Side-chain substitutions in a minibinder against a Streptomyces subtilisin inhibitor domain

The starting design is a 91-residue minibinder that lays its sheet against the strands of a subtilisin inhibitor domain-containing protein from Streptomyces. All structures and binding effects here are computed, and none has been tested by experiment.

Target sequence: MLTVGQGESRATATVQRAVTLSCMPGARGSHPDPQAACTQLRAVAGDFNAITATPSDRLCTKEWNPFVVTADGVWQGKRVSYSYTFANACAMNSDLDSVFAF

Starting design: SLKELLKKAQKELSKEAKKLAEKYGGVAAVQIDNGEIEIIVIVPKENLKEVKKKLKKLIENVLREKFPGLSEKIVKFSIYSYDEQIDKAPQ

Modelled complex:
Amino acid sequence: MLTVGQGESRATATVQRAVTLSCMPGARGSHPDPQAACTQLRAVAGDFNAITATPSDRLCTKEWNPFVVTADGVWQGKRVSYSYTFANACAMNSDLDSVFAF
Amino acid sequence: SLKELLKKAQKELSKEAKKLAEKYGGVAAVQIDNGEIEIIVIVPKENLKEVKKKLKKLIENVLREKFPGLSEKIVKFSIYSYDEQIDKAPQ
Repeated sequence: MLTVGQGESRATATVQRAVTLSCMPGARGSHPDPQAACTQLRAVAGDFNAITATPSDRLCTKEWNPFVVTADGVWQGKRVSYSYTFANACAMNSDLDSVFAF
Repeated sequence: SLKELLKKAQKELSKEAKKLAEKYGGVAAVQIDNGEIEIIVIVPKENLKEVKKKLKKLIENVLREKFPGLSEKIVKFSIYSYDEQIDKAPQ
């Protein structure tokens, strides 16, 4: 289960979008592009920080209107409980790739 | 408006669904999709049946007590387990 929400943390955020993603067997779920999302996750070996915490050269304001992304479930037999907070929507859209692009 | 009512119901159902899921070792999320409320829950397999039963009751109670203008038919839910070999495993 993957979510995007507005708020400071996963505990307080209002979820705006939630999708399911499965990569085995085959790419499926309610994610708009499951194949691209699964390809990205395999490329980073399930390291969500490699997706969200990647530096961006896109110019964004420094306004504080935070958005939180979450990933919860199982990856290769291990539980995943992940969240990351972006300072604003511009920062989120600049750093997001296929996995959280929904 | 109906849109605002759905947002208020989403927030209340989110609070209650998260509390239920956490009690049983899991997580929950609630979104609004196409004028309907969707609840997604993941819990350990041994808790699937109990959480499903309690989630149905939770939805009934919240709508009856706090949102009597909303039909239960606008709320959908899906429950998954971390032991995905038996159920469909989104992640």

From the binder's strands, Val27 rests on target Asp72, Ala29 on Met1, Ile40 on Met1, Ala18 and Thr20, and Tyr80 on Thr20. Binder Gln10 and Gln31 hydrogen-bond to the target backbone at Val15 and Ala18, respectively. In the binder's C-terminal loop, or tail, Tyr82 lies against target Gly73, Val74 and Arg79.

Each design is built on and compared with the template, the best design so far. Substitutions are always in the binder, and the residues they contact belong to the target.

1. Q: What does Ile42Trp do in the second strand, where isoleucine grazes target Met1, Asp72 and Gly73? A: It brings a large predicted loss. The model finds no reliable placement for the binder, so new contacts cannot be read, but the indole may be too bulky to fit between the sheets.

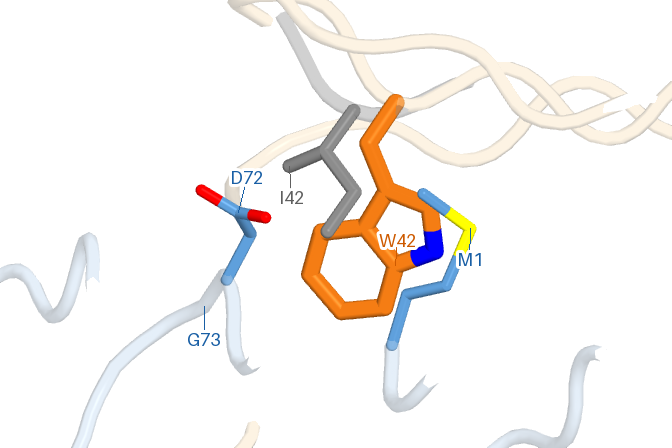
Ile42Trp beside target Met1, Asp72 and Gly73, with the old side chain gray, the new one orange and target residues blue. Throughout, dashed lines are the polar contacts of just the one model drawn; only those that persist from model to model count as bonds in the text.

2. Q: Binder Tyr80 rests on target Thr20, and Gln91 shares a backbone hydrogen bond with Leu21. What follows from Tyr80Gln/Gln91Trp? A: Predicted binding is essentially unchanged, and the template stays. The binder shifts, leaving Gln80 brushing Thr20 and Trp91 brushing Gln76. Neither original contact seems essential.

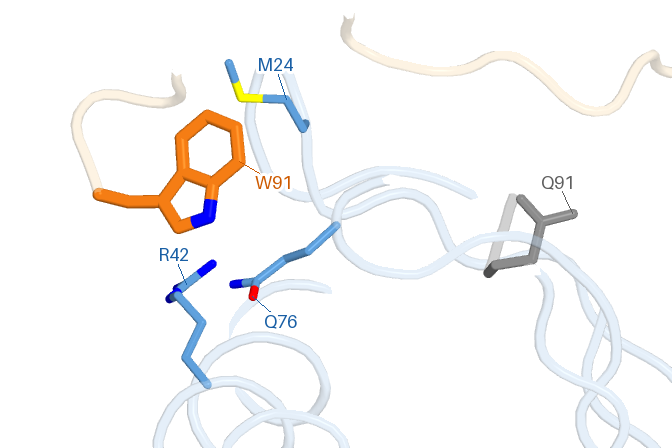
Gln91Trp with target Met24, Arg42 and Gln76, the old binder overlaid on the new pose.

3. Q: What about Ile86Phe, at a tail position with no lasting target contact? A: The predicted gain is large, and this becomes the template. The binder repositions, and Phe86 settles among target Leu2, Leu21, Phe48, Ala71, Asp72, Gly73, Val74 and Val80, its backbone hydrogen-bonding to those of Leu21 and Cys23. The ring probably fills a largely hydrophobic pocket and anchors the tail. Supporting contacts also form between binder Ala29, Ile42 and Tyr82 and target Val15, Met1 and Asp72, respectively.

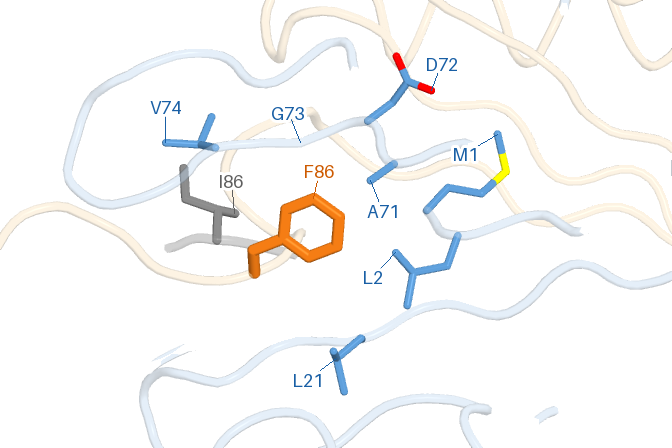
Ile86Phe overlaid in the new pose with target Met1, Leu2, Leu21 and Ala71 through Val74.

4. Q: With Phe86 seated in that pocket, how does Phe86Glu fare? A: It underperforms in silico. The binder moves, Glu86 lies against target Gly77 instead, and the supporting contacts disappear. Burying a carboxylate among nonpolar side chains is probably too costly.

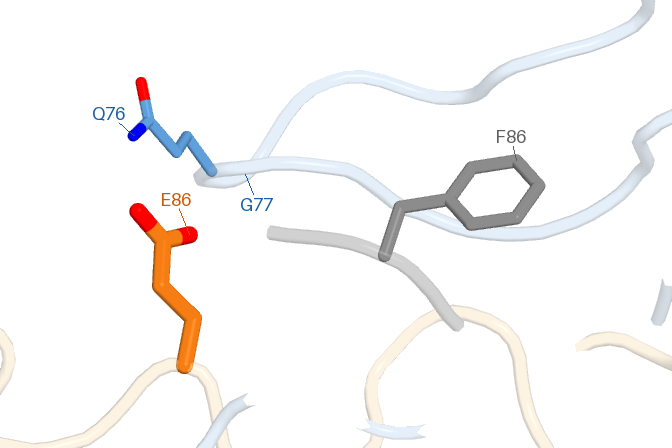
Phe86Glu overlaid in the new pose with target Gln76 and Gly77.

5. Q: Tail residue Glu84 skims target Leu21 and Ser22, while Phe86 fills the pocket. What does Glu84Asp/Phe86Ile do? A: Predicted binding is reduced. In a shifted pose, Asp84 has no regular partner and Ile86 only grazes target Met24 and Pro25. Losing the ring is the likely cause, since design 3 isolates that exchange, though the shorter acid may contribute.

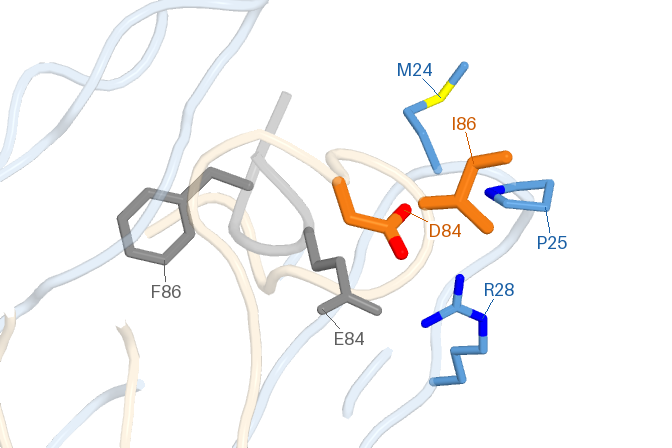
Glu84Asp/Phe86Ile overlaid in the new pose with target Met24, Pro25 and Arg28.

6. Q: What happens when Phe86Met trades the ring in the pocket for a flexible, nonpolar chain? A: The design is much less likely to bind, by the model. Met86 ends up outside the pocket, brushing target Met24, and the supporting contacts go as the binder moves. Hydrophobicity alone seems insufficient without the ring's flat, rigid shape.

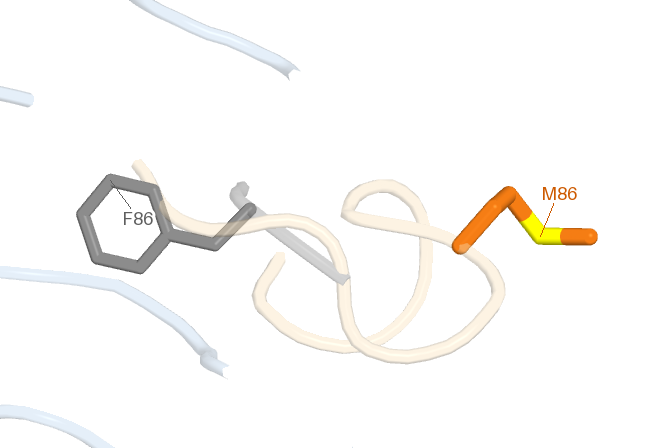
Phe86Met, with the old binder overlaid on the new pose.

7. Q: Ala29, in the first strand, touches target Met1 and Val15, and Phe86 occupies the pocket. How does Ala29Ser/Phe86Ile compare? A: It is predicted to destabilize the complex greatly. The pose changes, Ser29 keeps only Met1, and Ile86 finds no stable contact. The vacated pocket could explain this, so any cost of the hydroxyl remains uncertain.

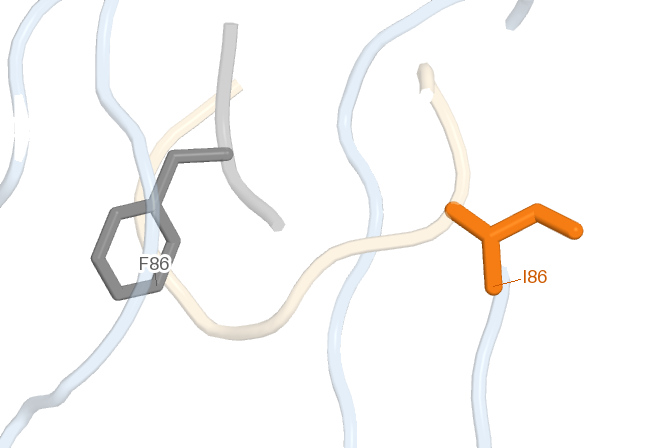
Phe86Ile, with the old binder overlaid on the new pose.

8. Q: What comes of Phe86Ile/Pro90Asp, which replaces the pocket residue and a tail proline that skims target Gln76? A: The result is a predicted loss. The binder shifts, Ile86 is disengaged, and Asp90 lightly meets target Leu21, Ser22 and Val74. Such glancing contacts apparently cannot replace a buried ring.

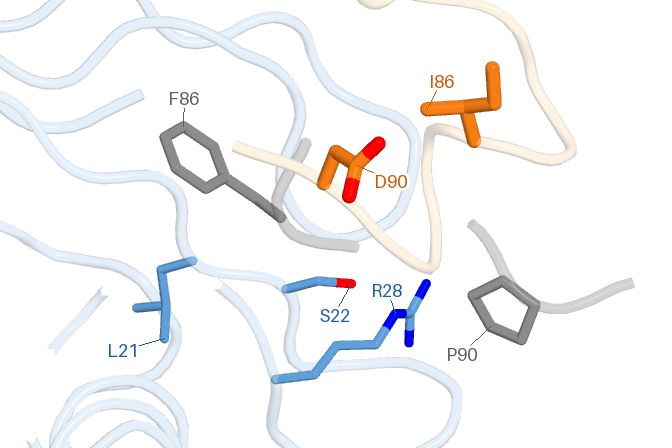
Phe86Ile/Pro90Asp overlaid in the new pose with target Leu21, Ser22 and Arg28.

9. Q: What does Ala29Asn do where the binder's methyl group meets target Met1 and Val15? A: Predicted binding is sharply reduced. Asn29 keeps both neighbors and reaches Ala18, but binder Gln10 loses its hydrogen bond to Val15, and Gln85 its packing against Thr20 and Gly73. A larger, polar amide may crowd this close, nonpolar spot.

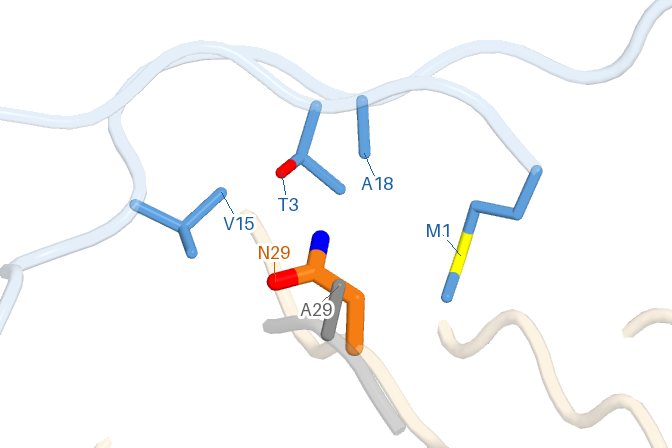
Ala29Asn with target Met1, Thr3, Val15 and Ala18.

10. Q: Asp83, early in the tail, makes slight contact with target Val74. What is the effect of Asp83Pro? A: A large predicted loss follows. Pro83 holds no contact, the binder shifts, and its Gln85 loses a hydrogen bond to the backbone of target Met1. Proline's restricted backbone may steer the tail off course.

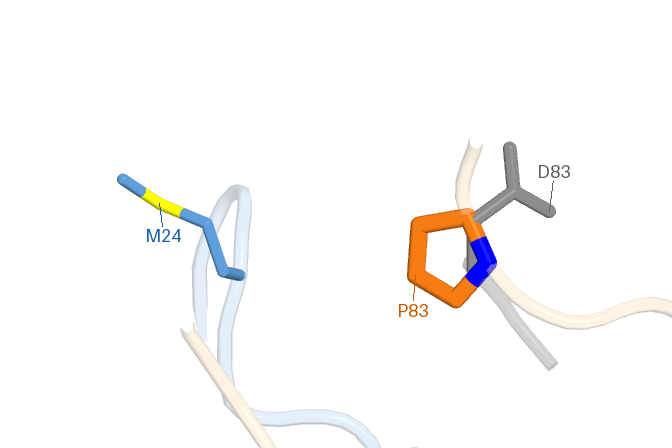
Asp83Pro overlaid in the new pose with target Met24.

11. Q: First-strand Ala28 grazes target Met1, as Glu84 does Leu21 and Ser22. How does Ala28Met/Glu84Val perform? A: It underperforms badly in silico. Met28 still only grazes Met1, Val84 has no steady partner, and binder Gln85 loses its Met1 hydrogen bond and Thr20 packing. Either extra bulk in the sheet or branching in the tail could be responsible.

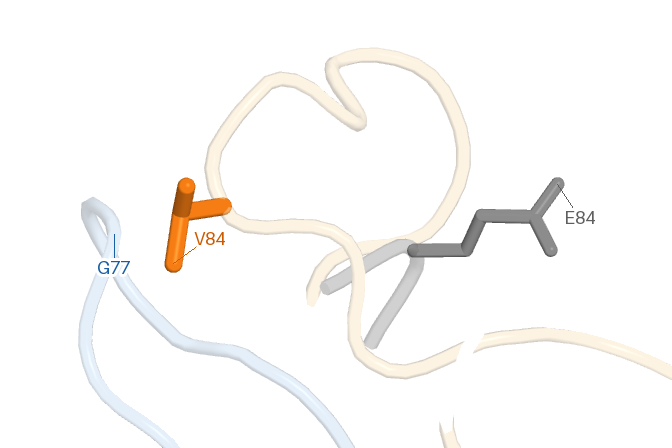
Glu84Val overlaid in the new pose with target Gly77.

12. Q: Second-strand Ile40 lies on target Met1 and Ala18, and loop residue Pro44 brushes Arg79. What does Ile40His/Pro44Trp change? A: Predicted binding is about level, so the template is kept. His40 retains only Met1 and Trp44 meets Val74, while binder Val27, Gln31 and Tyr82 each lose some packing. The new tryptophan contact may offset those losses.

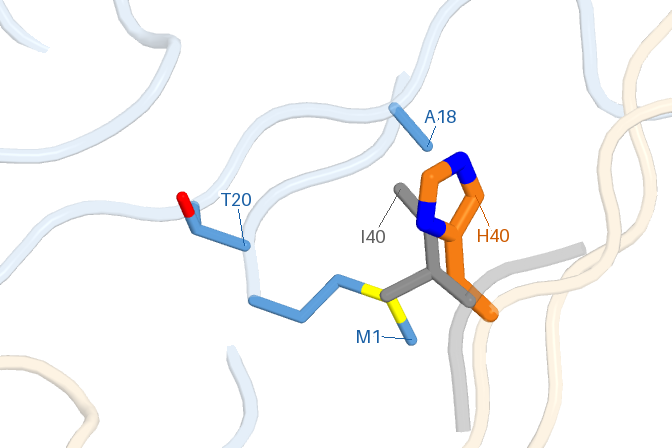
Ile40His with target Met1, Ala18 and Thr20.

13. Q: Binder Ile42 now rests on target Met1, and tail residue Ala89 skims Gln76 and Gly77. What about Ile42Leu/Ala89Gly? A: Predicted binding is improved, and both substitutions enter the template. Leu42 reaches Asp72 as well as Met1, Gly89 keeps its light contacts, and binder Lys88 gains a backbone hydrogen bond with Gly77. Leucine may fit better without tryptophan's bulk, or glycine may let the tail bend closer; their contributions cannot be separated.

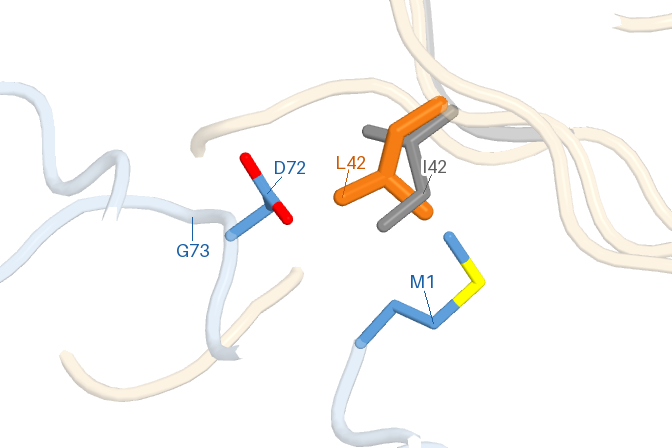
Ile42Leu with target Met1, Asp72 and Gly73.

14. Q: What does Lys88Phe do to the tail residue whose backbone pairs with target Gly77? A: It is predicted to destabilize the complex. Phe88 makes no lasting contact, and the hydrogen bond from binder Glu84's backbone to target Ser22 also goes. This position is probably exposed, suiting lysine and offering a ring nowhere to bury itself.

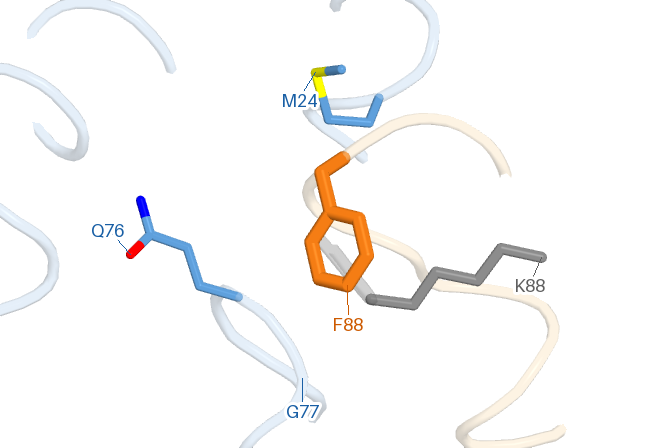
Lys88Phe overlaid in the new pose with target Met24, Gln76 and Gly77.

15. Q: Tail residue Gln85 hydrogen-bonds to the backbones of target Met1 and Leu21, lies on Thr20 and pairs its own backbone with Val74. How does Gln85Leu fare? A: It outperforms the template in silico and replaces it. Leu85 gives up the side-chain hydrogen bonds but nestles against Met1 and Thr20 and keeps the Val74 pairing. Nonpolar packing may be worth more here than bonds an amide must shed water to make.

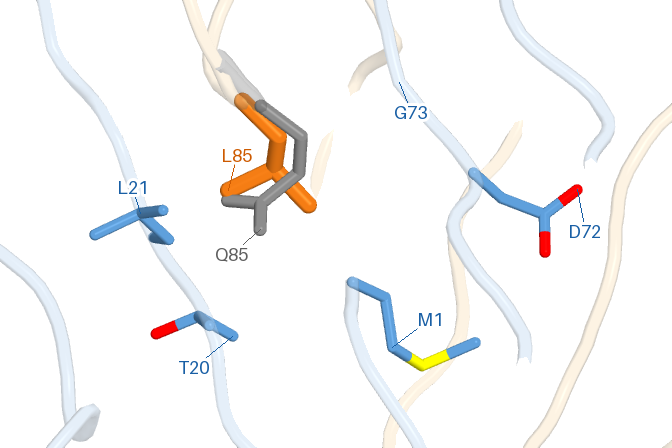
Gln85Leu with target Met1, Thr20, Leu21, Asp72 and Gly73.

16. Q: Leu85 sits on target Met1 and Thr20, while nearby binder Asp87 touches Met24 and Trp75 and hydrogen-bonds with Val74 and Gln76. What follows from Leu85Phe/Asp87Ile? A: The predicted loss is large. Phe85 keeps the packing but loses the Val74 pairing. Ile87 lies against target Cys23, Leu41 and Trp75, pairing with Val74 and Trp75 and abandoning Gln76. Binder Phe86 loses its backbone bonds, suggesting that the tail is pulled out of alignment.

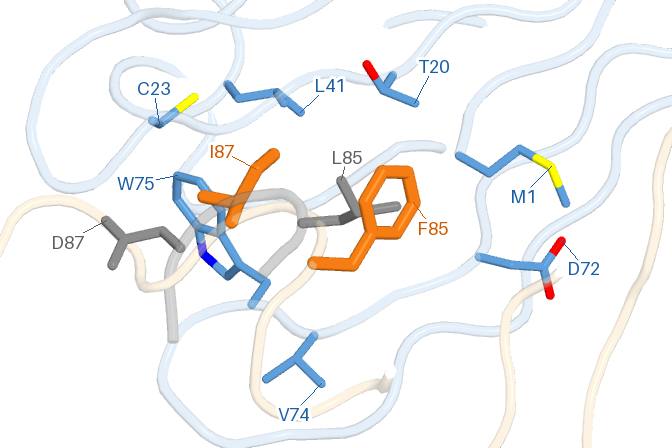
Leu85Phe/Asp87Ile with target Met1, Thr20, Cys23, Leu41, Val74 and Trp75.

17. Q: What does Leu85Arg/Asp87Ala do to the same residues, both paired with the backbone of target Val74? A: By the model, this design is far less likely to bind. The binder shifts, Arg85 merely skims target Thr20, Leu21 and Gly73, Ala87 disengages, and Phe86 loses part of its hold. A charge at the packing site, the removal of aspartate's polar contact, or both may unseat the tail.

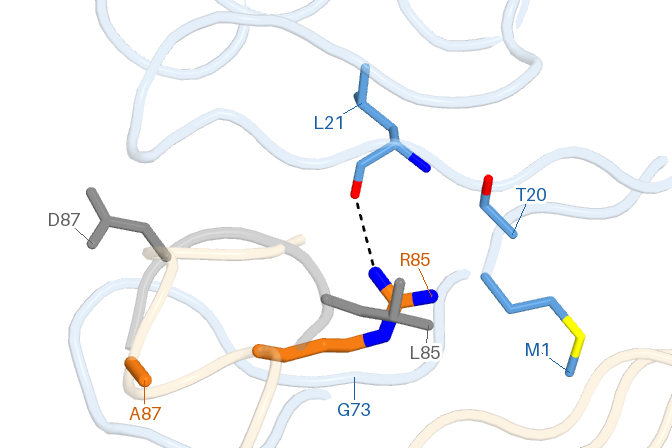
Leu85Arg/Asp87Ala overlaid in the new pose with target Met1, Thr20, Leu21 and Gly73.

18. Q: In this template, Phe86 still sits against target Leu2, Phe48 and Ala71 through Val74. What does Phe86Ile do alone? A: Predicted binding is greatly reduced. Ile86 has no steady contact, binder Leu85 leaves Met1 and Thr20, and Glu84 loses its bond to Ser22. The neighboring tail contacts appear to depend on the ring.

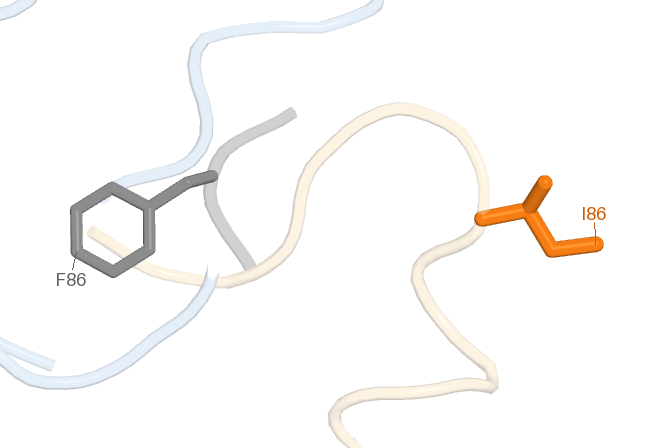
Phe86Ile, with the previous binder superimposed on the new pose.

19. Q: And Leu85Phe alone, where leucine covers target Met1 and Thr20 and pairs with Val74? A: Predicted binding is roughly unchanged, and leucine stays. Phe85 keeps all those contacts, so the site seems to accept either nonpolar shape. This points to Asp87Ile, alone or in combination, as the source of the loss in design 16.

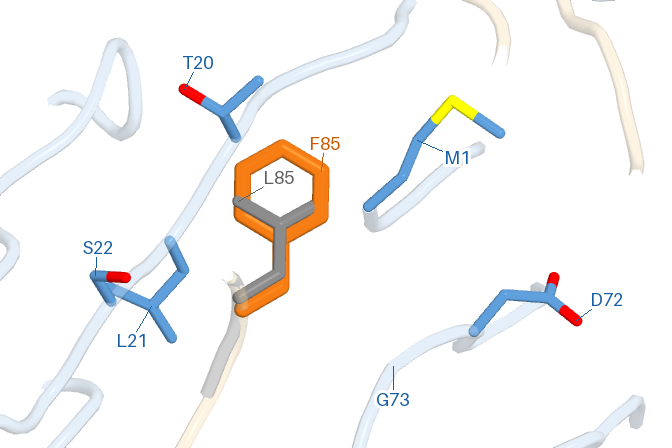
Leu85Phe with target Met1, Thr20, Leu21, Ser22, Asp72 and Gly73.

The best design overall is design 15, carrying Ile42Leu/Gln85Leu/Ile86Phe/Ala89Gly. It shows a large predicted gain over the start, and its interface is modeled with confidence.

Final sequence: SLKELLKKAQKELSKEAKKLAEKYGGVAAVQIDNGEIEIIVLVPKENLKEVKKKLKKLIENVLREKFPGLSEKIVKFSIYSYDELFDKGPQ

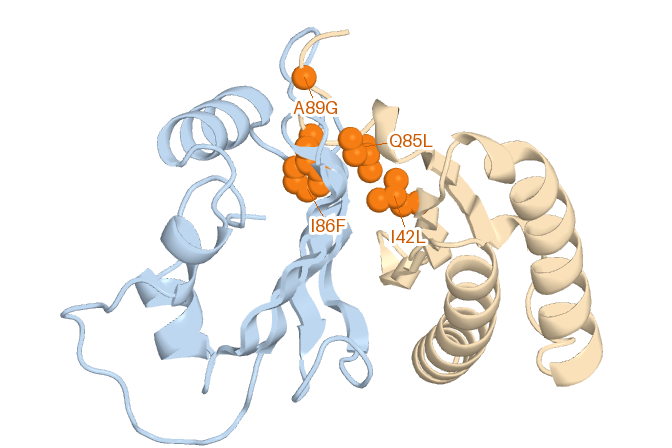
The final complex, with the target pale blue, the binder pale orange and side chains that differ from the start as orange spheres.

Against this target, the predictions favor above all a phenylalanine at binder position 86, filling the pocket formed by target Leu2, Phe48 and Ala71 through Val74. Isoleucine, methionine and glutamate all miss that pocket. Around this anchor, binder residues 84 to 88 make backbone hydrogen bonds with target Leu21, Ser22, Cys23, Val74, Gln76 and Gly77. The favored tail has leucine or phenylalanine at 85 and keeps aspartate at 87 and lysine at 88.

On the binder's sheet, facing target Met1, the predictions favor a small alanine at 29 and a medium aliphatic residue at 42, with Leu42 supported only together with Gly89. Binder Gln10, Gln31 and Tyr82 supply further contacts, though their importance is untested, while positions 40, 44, 80 and 91 tolerate the paired changes tried. The model disfavors tryptophan at 42, asparagine at 29, proline at 83, phenylalanine at 88 and the combinations that remove Asp87. Added hydrophobic bulk is expected to help only where the target offers a matching surface and the tail can keep its backbone pairing.